Mutations in a nanobody designed against a MarR family protein

Target, a MarR family protein from Roseobacteraceae: MANQTSTGISTTRAQKAVLVQLESQGNRITTLALRLGISKQATSKLVQDLEGKKLVTRVPDPDDSRASLIQFTDAGKAVVETTVLYFEGLELKLGAQIGREDLNLVKAKLKQVANIMDPHGF

Starting nanobody (VHH), numbered sequentially along the chain: DVQLVESGGGLVQPGGSLRLSCAASGDTSRIELMGWYRQAPGKQRELVATIGVAGYFRYADSVKGRFTISRDNAKNTVYLQMNSLRPEDTAVYYCNAYYPDSPDDIVLYWGQGTLVTVSS

Co-folded model of the target and the binder:
Amino acid sequence: MANQTSTGISTTRAQKAVLVQLESQGNRITTLALRLGISKQATSKLVQDLEGKKLVTRVPDPDDSRASLIQFTDAGKAVVETTVLYFEGLELKLGAQIGREDLNLVKAKLKQVANIMDPHGF
Amino acid sequence: DVQLVESGGGLVQPGGSLRLSCAASGDTSRIELMGWYRQAPGKQRELVATIGVAGYFRYADSVKGRFTISRDNAKNTVYLQMNSLRPEDTAVYYCNAYYPDSPDDIVLYWGQGTLVTVSS
Repeated sequence: MANQTSTGISTTRAQKAVLVQLESQGNRITTLALRLGISKQATSKLVQDLEGKKLVTRVPDPDDSRASLIQFTDAGKAVVETTVLYFEGLELKLGAQIGREDLNLVKAKLKQVANIMDPHGF
Repeated sequence: DVQLVESGGGLVQPGGSLRLSCAASGDTSRIELMGWYRQAPGKQRELVATIGVAGYFRYADSVKGRFTISRDNAKNTVYLQMNSLRPEDTAVYYCNAYYPDSPDDIVLYWGQGTLVTVSS
């Protein structure tokens, strides 16, 4: 007889973008904002949401105790790890179905299209 | 919603074997990966093994050659066969499931855990 209950932890694309930029030692919000190319205020809101989901935590910056570093929780690490594993598995599935050579060609052509479109800012 | 129920934990001597099971129920059609993490006392939770619907799998280096993950699609159940167990394998083992709910919203479900103790 099992009475265990599972709970889901959901994240949006913007929230996952923050998690992907975090380093193991933690980062200041200003660093995360720079890497994401968005405002400090927008980054702070994403971090606050992730903190409410218990995916990140704040610790004092060892170099300046008045500042905070944003760090992963165990749950946050698992979200990033599992997302990476999912995309690795997806690439293997695609390669098995359309062939690795064709998959590599598609990836190269998409990179070329992205580079062409980048200067125009669609 | 998805519910995950682990079973199969227990006390075993070094060198022994255990088989963990994780049964998924509810809306299981969108589960893309299932896997096992473990957490020893005073340590962070770490990946043990993962398996995907397309036959993708990954193992932590510390368990390669000793642990085998497998999936029974008919039962929506994932197994972890643990052989040659060592005291350092002692931990609570958690099942998880990766559920892409929408292109922008992905959910990671966890079970409640099952305790494995490796001791003489």

All structures and binding effects described here are inferred by computation, and none has been measured.

Round 1. L108->Q alters a CDR3 leucine that packs against target helix residues A78, V79 and T82, while its backbone pairs with target strand residue I9. Predicted affinity is lower than for the starting design, which remains the reference. No reliable pose emerges for the variant. A polar amide is probably a poor substitute for leucine against this largely nonpolar patch.

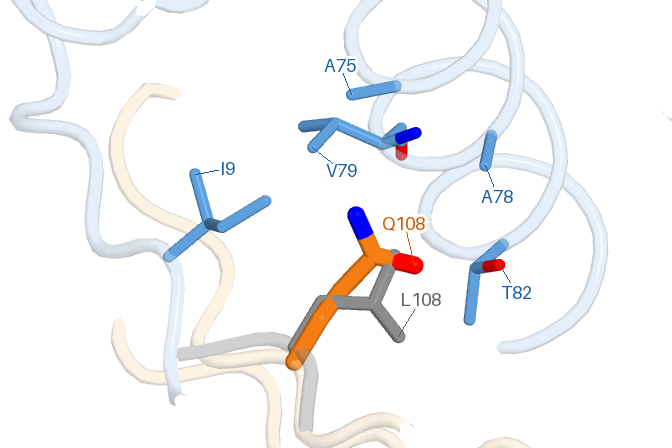
L108->Q, overlaid on the earlier pose near target I9, A78, V79 and T82, with the old side chain gray, the new one orange and target residues blue. Each close-up shows one of several predicted models, with close polar atoms joined by dashes; the text goes by what most predictions agree on, which may be fewer bonds.

Round 2. D105->T replaces a CDR3 aspartate that only grazes target strand residues S10 and T11. The variant is a better predicted binder and becomes the reference. Threonine touches the same residues, and now T12, just as lightly, so contacts explain little. Its β-branched side chain may favor the extended backbone needed to lie alongside the target strand.

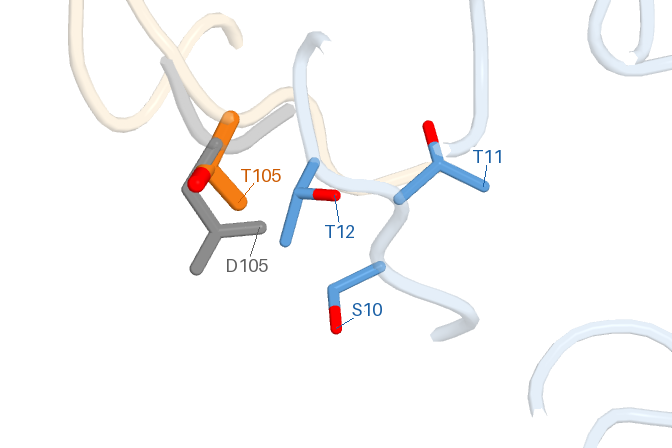
D105->T beside target S10, T11 and T12.

Round 3. E32->A shortens a CDR1 glutamate that rests against target Y86. The mutation is expected to enhance affinity and is carried forward with T105. Alanine keeps the Y86 contact. Elsewhere, binder Y98 gains a hydrogen bond to target T83, and binder Y37 exchanges a hydrogen bond to target T82 for packing against it. Removing a charge from beside the aromatic ring may ease the burial of this surface.

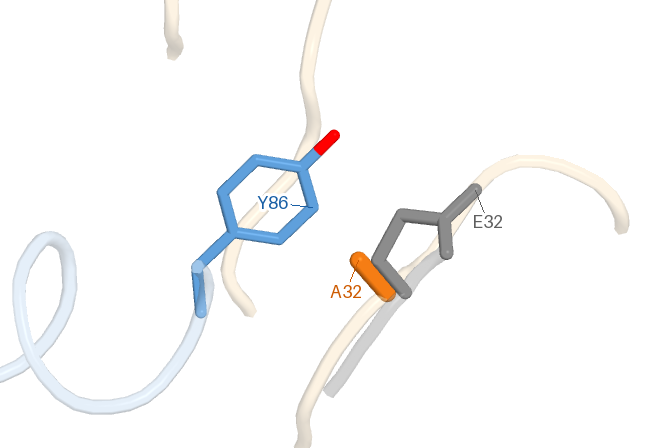
E32->A next to target Y86.

Round 4. Y109->F removes the hydroxyl from a CDR3 tyrosine lying against target G8. The variant is inferior to the reference by the score. Phenylalanine still covers G8, and the contacts offer no explanation for the difference.

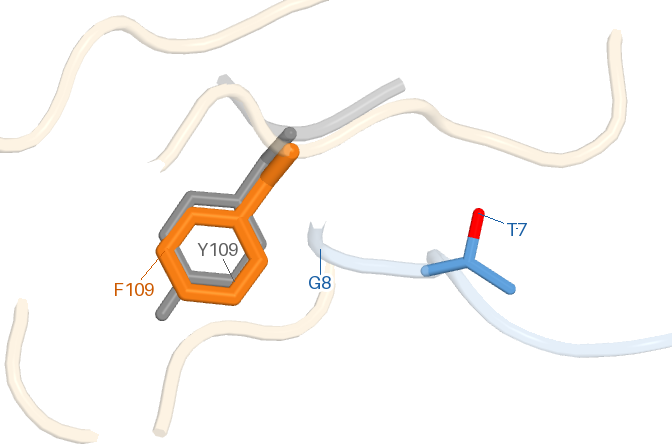
Y109->F near target T7 and G8.

Round 5. L33->M changes a CDR1 leucine that packs against L85 and Y86 on the target helix. Predicted affinity is much lower. Methionine reaches both residues, but three contacts disappear elsewhere: binder T50 with target L85, binder I106 with target K16, and the backbone hydrogen bond from binder W110 to target T7. The longer, unbranched side chain may seat the nanobody differently, with effects reaching as far as the strand pairing.

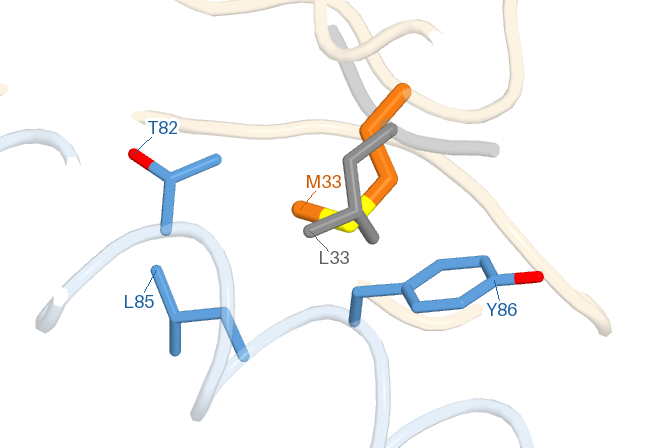
L33->M with target T82, L85 and Y86.

Round 6. L33->Q puts an amide in place of the same leucine, against target L85 and Y86. This variant is a poorer predicted binder than the reference. Glutamine retains the packing and hydrogen bonds to the backbone of target T82 and Y86, while binder Q44 gains a hydrogen bond to target K77. These additions apparently do not make up for the loss of a branched, nonpolar side chain.

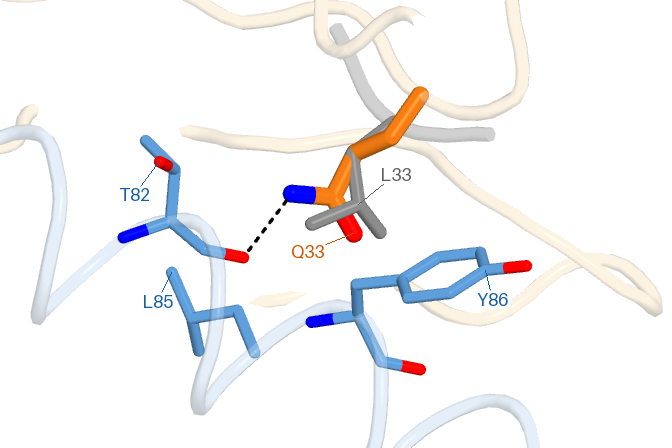
L33->Q beside target T82, L85 and Y86.

Round 7. L33->E introduces a negative charge where leucine meets target L85 and Y86. It is expected to reduce affinity sharply, and the complex cannot be modelled with confidence. Burying a carboxylate here is likely to be costly. Since methionine and glutamine also fall short, the site seems to favor both the shape and the hydrophobicity of leucine, which is retained.

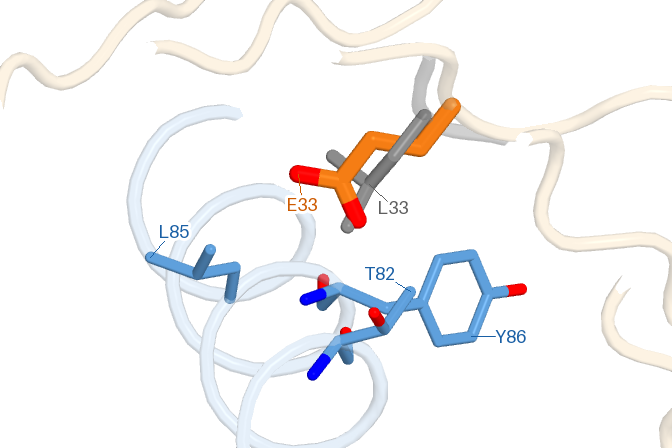
L33->E near target T82, L85 and Y86.

Round 8. Y56->L replaces a CDR2 tyrosine that spans target L85, E88, G89 and L92 and hydrogen bonds to E88. Predicted affinity is essentially unchanged, and the reference keeps tyrosine. Leucine loses G89 and the hydrogen bond but holds the other contacts. Binder V53 now packs against target Y86 and G89, and binder L33 against target T82, which may compensate for the smaller side chain.

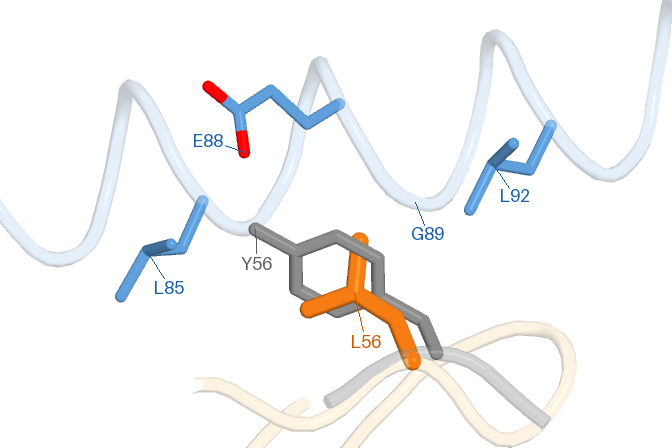
Y56->L along target L85, E88, G89 and L92.

Round 9. Y98->W enlarges a CDR3 tyrosine that packs against target T82, T83 and Y86 and hydrogen bonds to T83. The result is a far poorer predicted binder, with no dependable pose. The indole may be too bulky for this space, and it cannot place a polar group where the tyrosine hydroxyl sits.

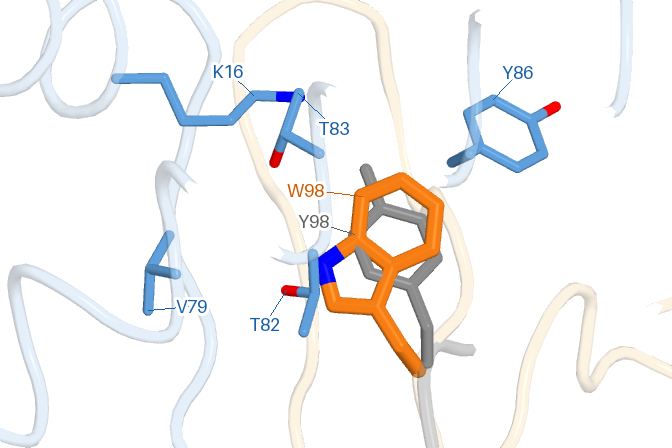
Y98->W, overlaid on the earlier pose near target K16, T82, T83 and Y86.

Round 10. V107->I adds one carbon to a CDR3 valine packed against target strand residues G8 and S10. The variant is inferior by the score. The nanobody adopts a different pose, in which isoleucine only brushes target S6, T7 and G8. Even this small increase in size may disturb the fit along the strand, although the altered pose makes a local cause hard to assign.

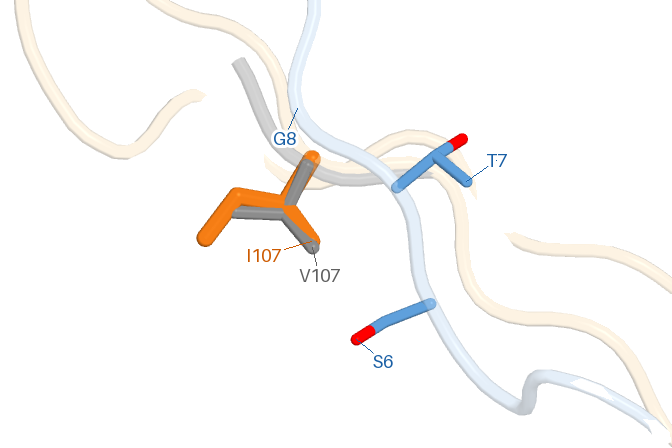
V107->I near target S6, T7 and G8, with the earlier binder overlaid on the new pose.

Round 11. I106->Y changes a CDR3 isoleucine whose backbone pairs with target T11 and whose side chain lies against target K16. The variant is about level with the reference by the score and is not adopted. Tyrosine preserves both interactions. Binder Y98 gains a hydrogen bond to K16, while binder D104 loses its salt bridge to target R13 and binder Y37 its packing against target T82. The position evidently has room for a ring, and the gains and losses may cancel.

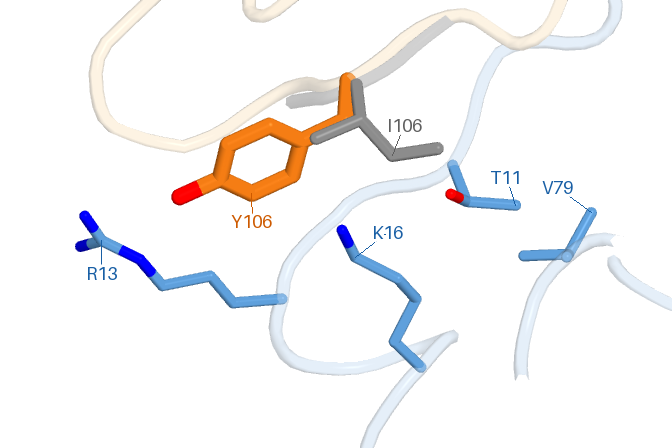
I106->Y with target T11, R13, K16 and V79.

Round 12. Y98->Q exchanges the tyrosine that contacts target T82, T83 and Y86 for a smaller, flexible polar residue. Predicted affinity is far lower, and no convincing pose is obtained. Glutamine can form hydrogen bonds, but it probably cannot reproduce the broad, rigid surface that the ring presents to the helix.

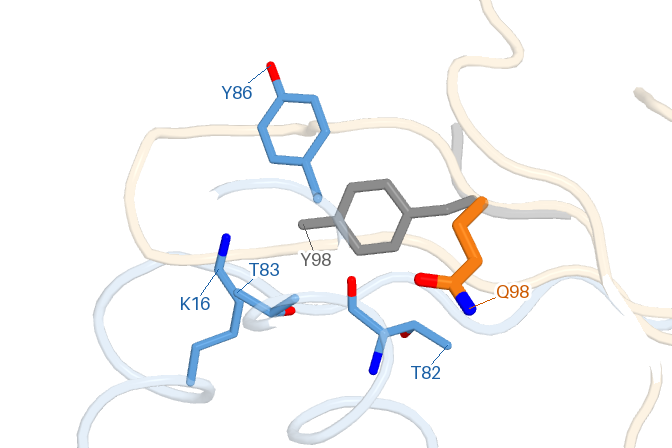
Y98->Q, overlaid on the earlier pose near target K16, T82, T83 and Y86.

Round 13. Y98->F keeps that ring and removes only the hydroxyl, which bonds to target T83. This mutation is expected to reduce affinity greatly. Phenylalanine still packs against T82, T83 and Y86 but cannot make the hydrogen bond, and a new one between binder Q44 and target K77 does not appear to compensate. Together, the substitutions suggest that this partly polar site favors a ring of tyrosine's size with a polar tip.

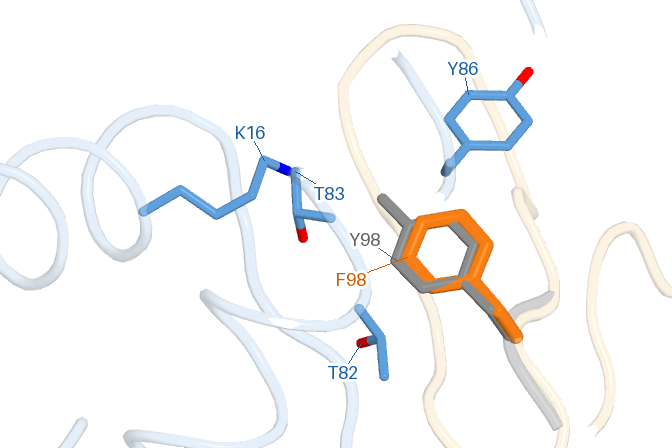
Y98->F among target K16, T82, T83 and Y86.

Round 14. Y109->I substitutes a branched aliphatic residue for the tyrosine over target G8. Predicted affinity is comparable to that of the reference, which stays as it is. The pose changes, and isoleucine packs against target Q4 and S6 instead. Tyrosine thus seems replaceable, but the different pose prevents a simple comparison with phenylalanine.

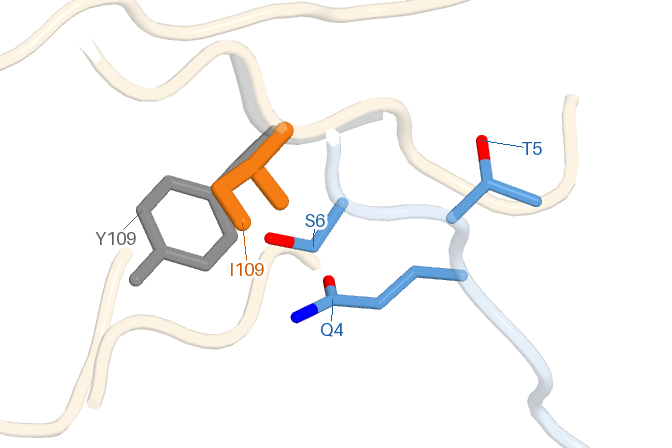
Y109->I near target Q4, T5 and S6, with the earlier binder overlaid on the new pose.

Round 15. D104->Y replaces a CDR3 aspartate that engages target R13 through both a backbone hydrogen bond and a salt bridge. The variant is far inferior by the score and yields no trustworthy pose. Lost charge pairing may contribute, but the salt bridge disappeared in round 11 with no net penalty. The bulky ring may therefore also disrupt the loop shape that supports the backbone bond.

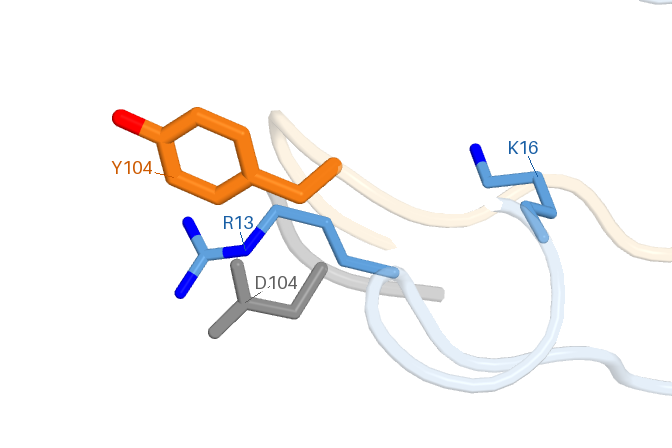
D104->Y, overlaid on the earlier pose near target R13 and K16.

Round 16. N96->Q lengthens by one methylene an asparagine at the base of CDR3 that makes only slight contact with target T82. It gives a much poorer predicted binder, for which the pose is uncertain. So small a contact does not account for the effect. Asparagine may instead support the loop in a space too tight for glutamine.

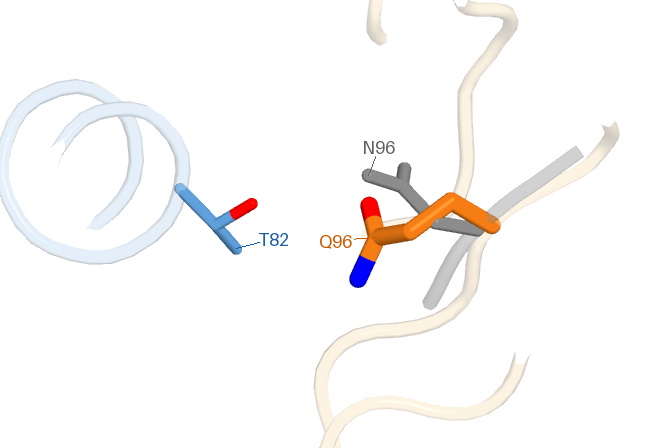
N96->Q next to target T82.

Round 17. I106->S places a small polar residue where isoleucine packs against target K16 and pairs through its backbone with target T11. Predicted affinity is higher, and the variant becomes the reference. Serine keeps the backbone pairing and hydrogen bonds to K16, and binder P100 gains packing against target Y86. Binder Y37 loses its contact with target T82, and binder Y98 its hydrogen bond to target T83, so that bond alone is unlikely to explain the preference for tyrosine at 98. A small hydroxyl side chain may suit the charged lysine better than the bulkier isoleucine or tyrosine.

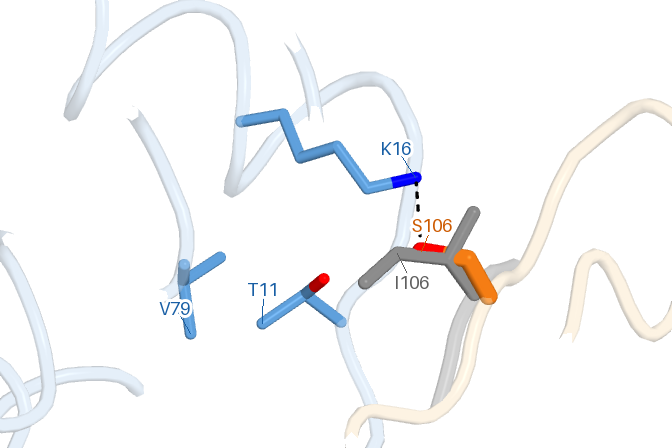
I106->S with target T11, K16 and V79.

The best design overall carries E32->A, D105->T and I106->S. It is a far better predicted binder than the starting nanobody, and its interface is modelled with confidence.

Final sequence: DVQLVESGGGLVQPGGSLRLSCAASGDTSRIALMGWYRQAPGKQRELVATIGVAGYFRYADSVKGRFTISRDNAKNTVYLQMNSLRPEDTAVYYCNAYYPDSPDTSVLYWGQGTLVTVSS

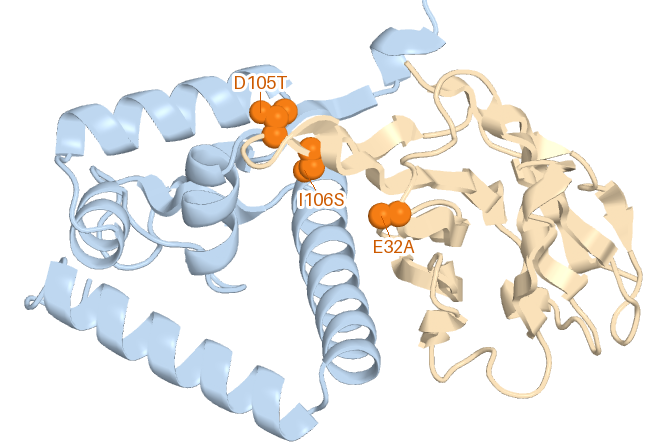
The final complex, with the target pale blue, the binder pale orange and the side chains that differ from the start as orange spheres.

Against this target, the predictions favor a binder that pairs with the N-terminal strand while covering the helix face from A78 to L92. Binder residues 104, 106, 108 and 110 make backbone hydrogen bonds to target R13, T11, I9 and T7, respectively. Along this stretch, the favored side chains are aspartate at 104, threonine at 105, serine at 106 facing target K16, a compact valine at 107, and leucine at 108 against target A78, V79 and T82. Tyrosine at 109 does better than phenylalanine, while isoleucine matches it in another pose.

On the helix, the predictions favor binder L33 against target L85 and Y86, an uncharged alanine beside it at 32, and binder Y98, with both ring and hydroxyl, against target T82, T83 and Y86. Binder position 56 accepts tyrosine or leucine. Binder Y37 and R58 supply polar partners for target E81 and E88, though neither was varied.

The changes to avoid, by these predictions, are polar or unbranched replacements for L33, an amide at 108, the tested substitutes for Y98, and extra bulk at 96, 104 or 107. Added hydrogen bonds do not by themselves ensure higher predicted affinity, and conservative mutations can be costly even where the direct contact looks unchanged or slight.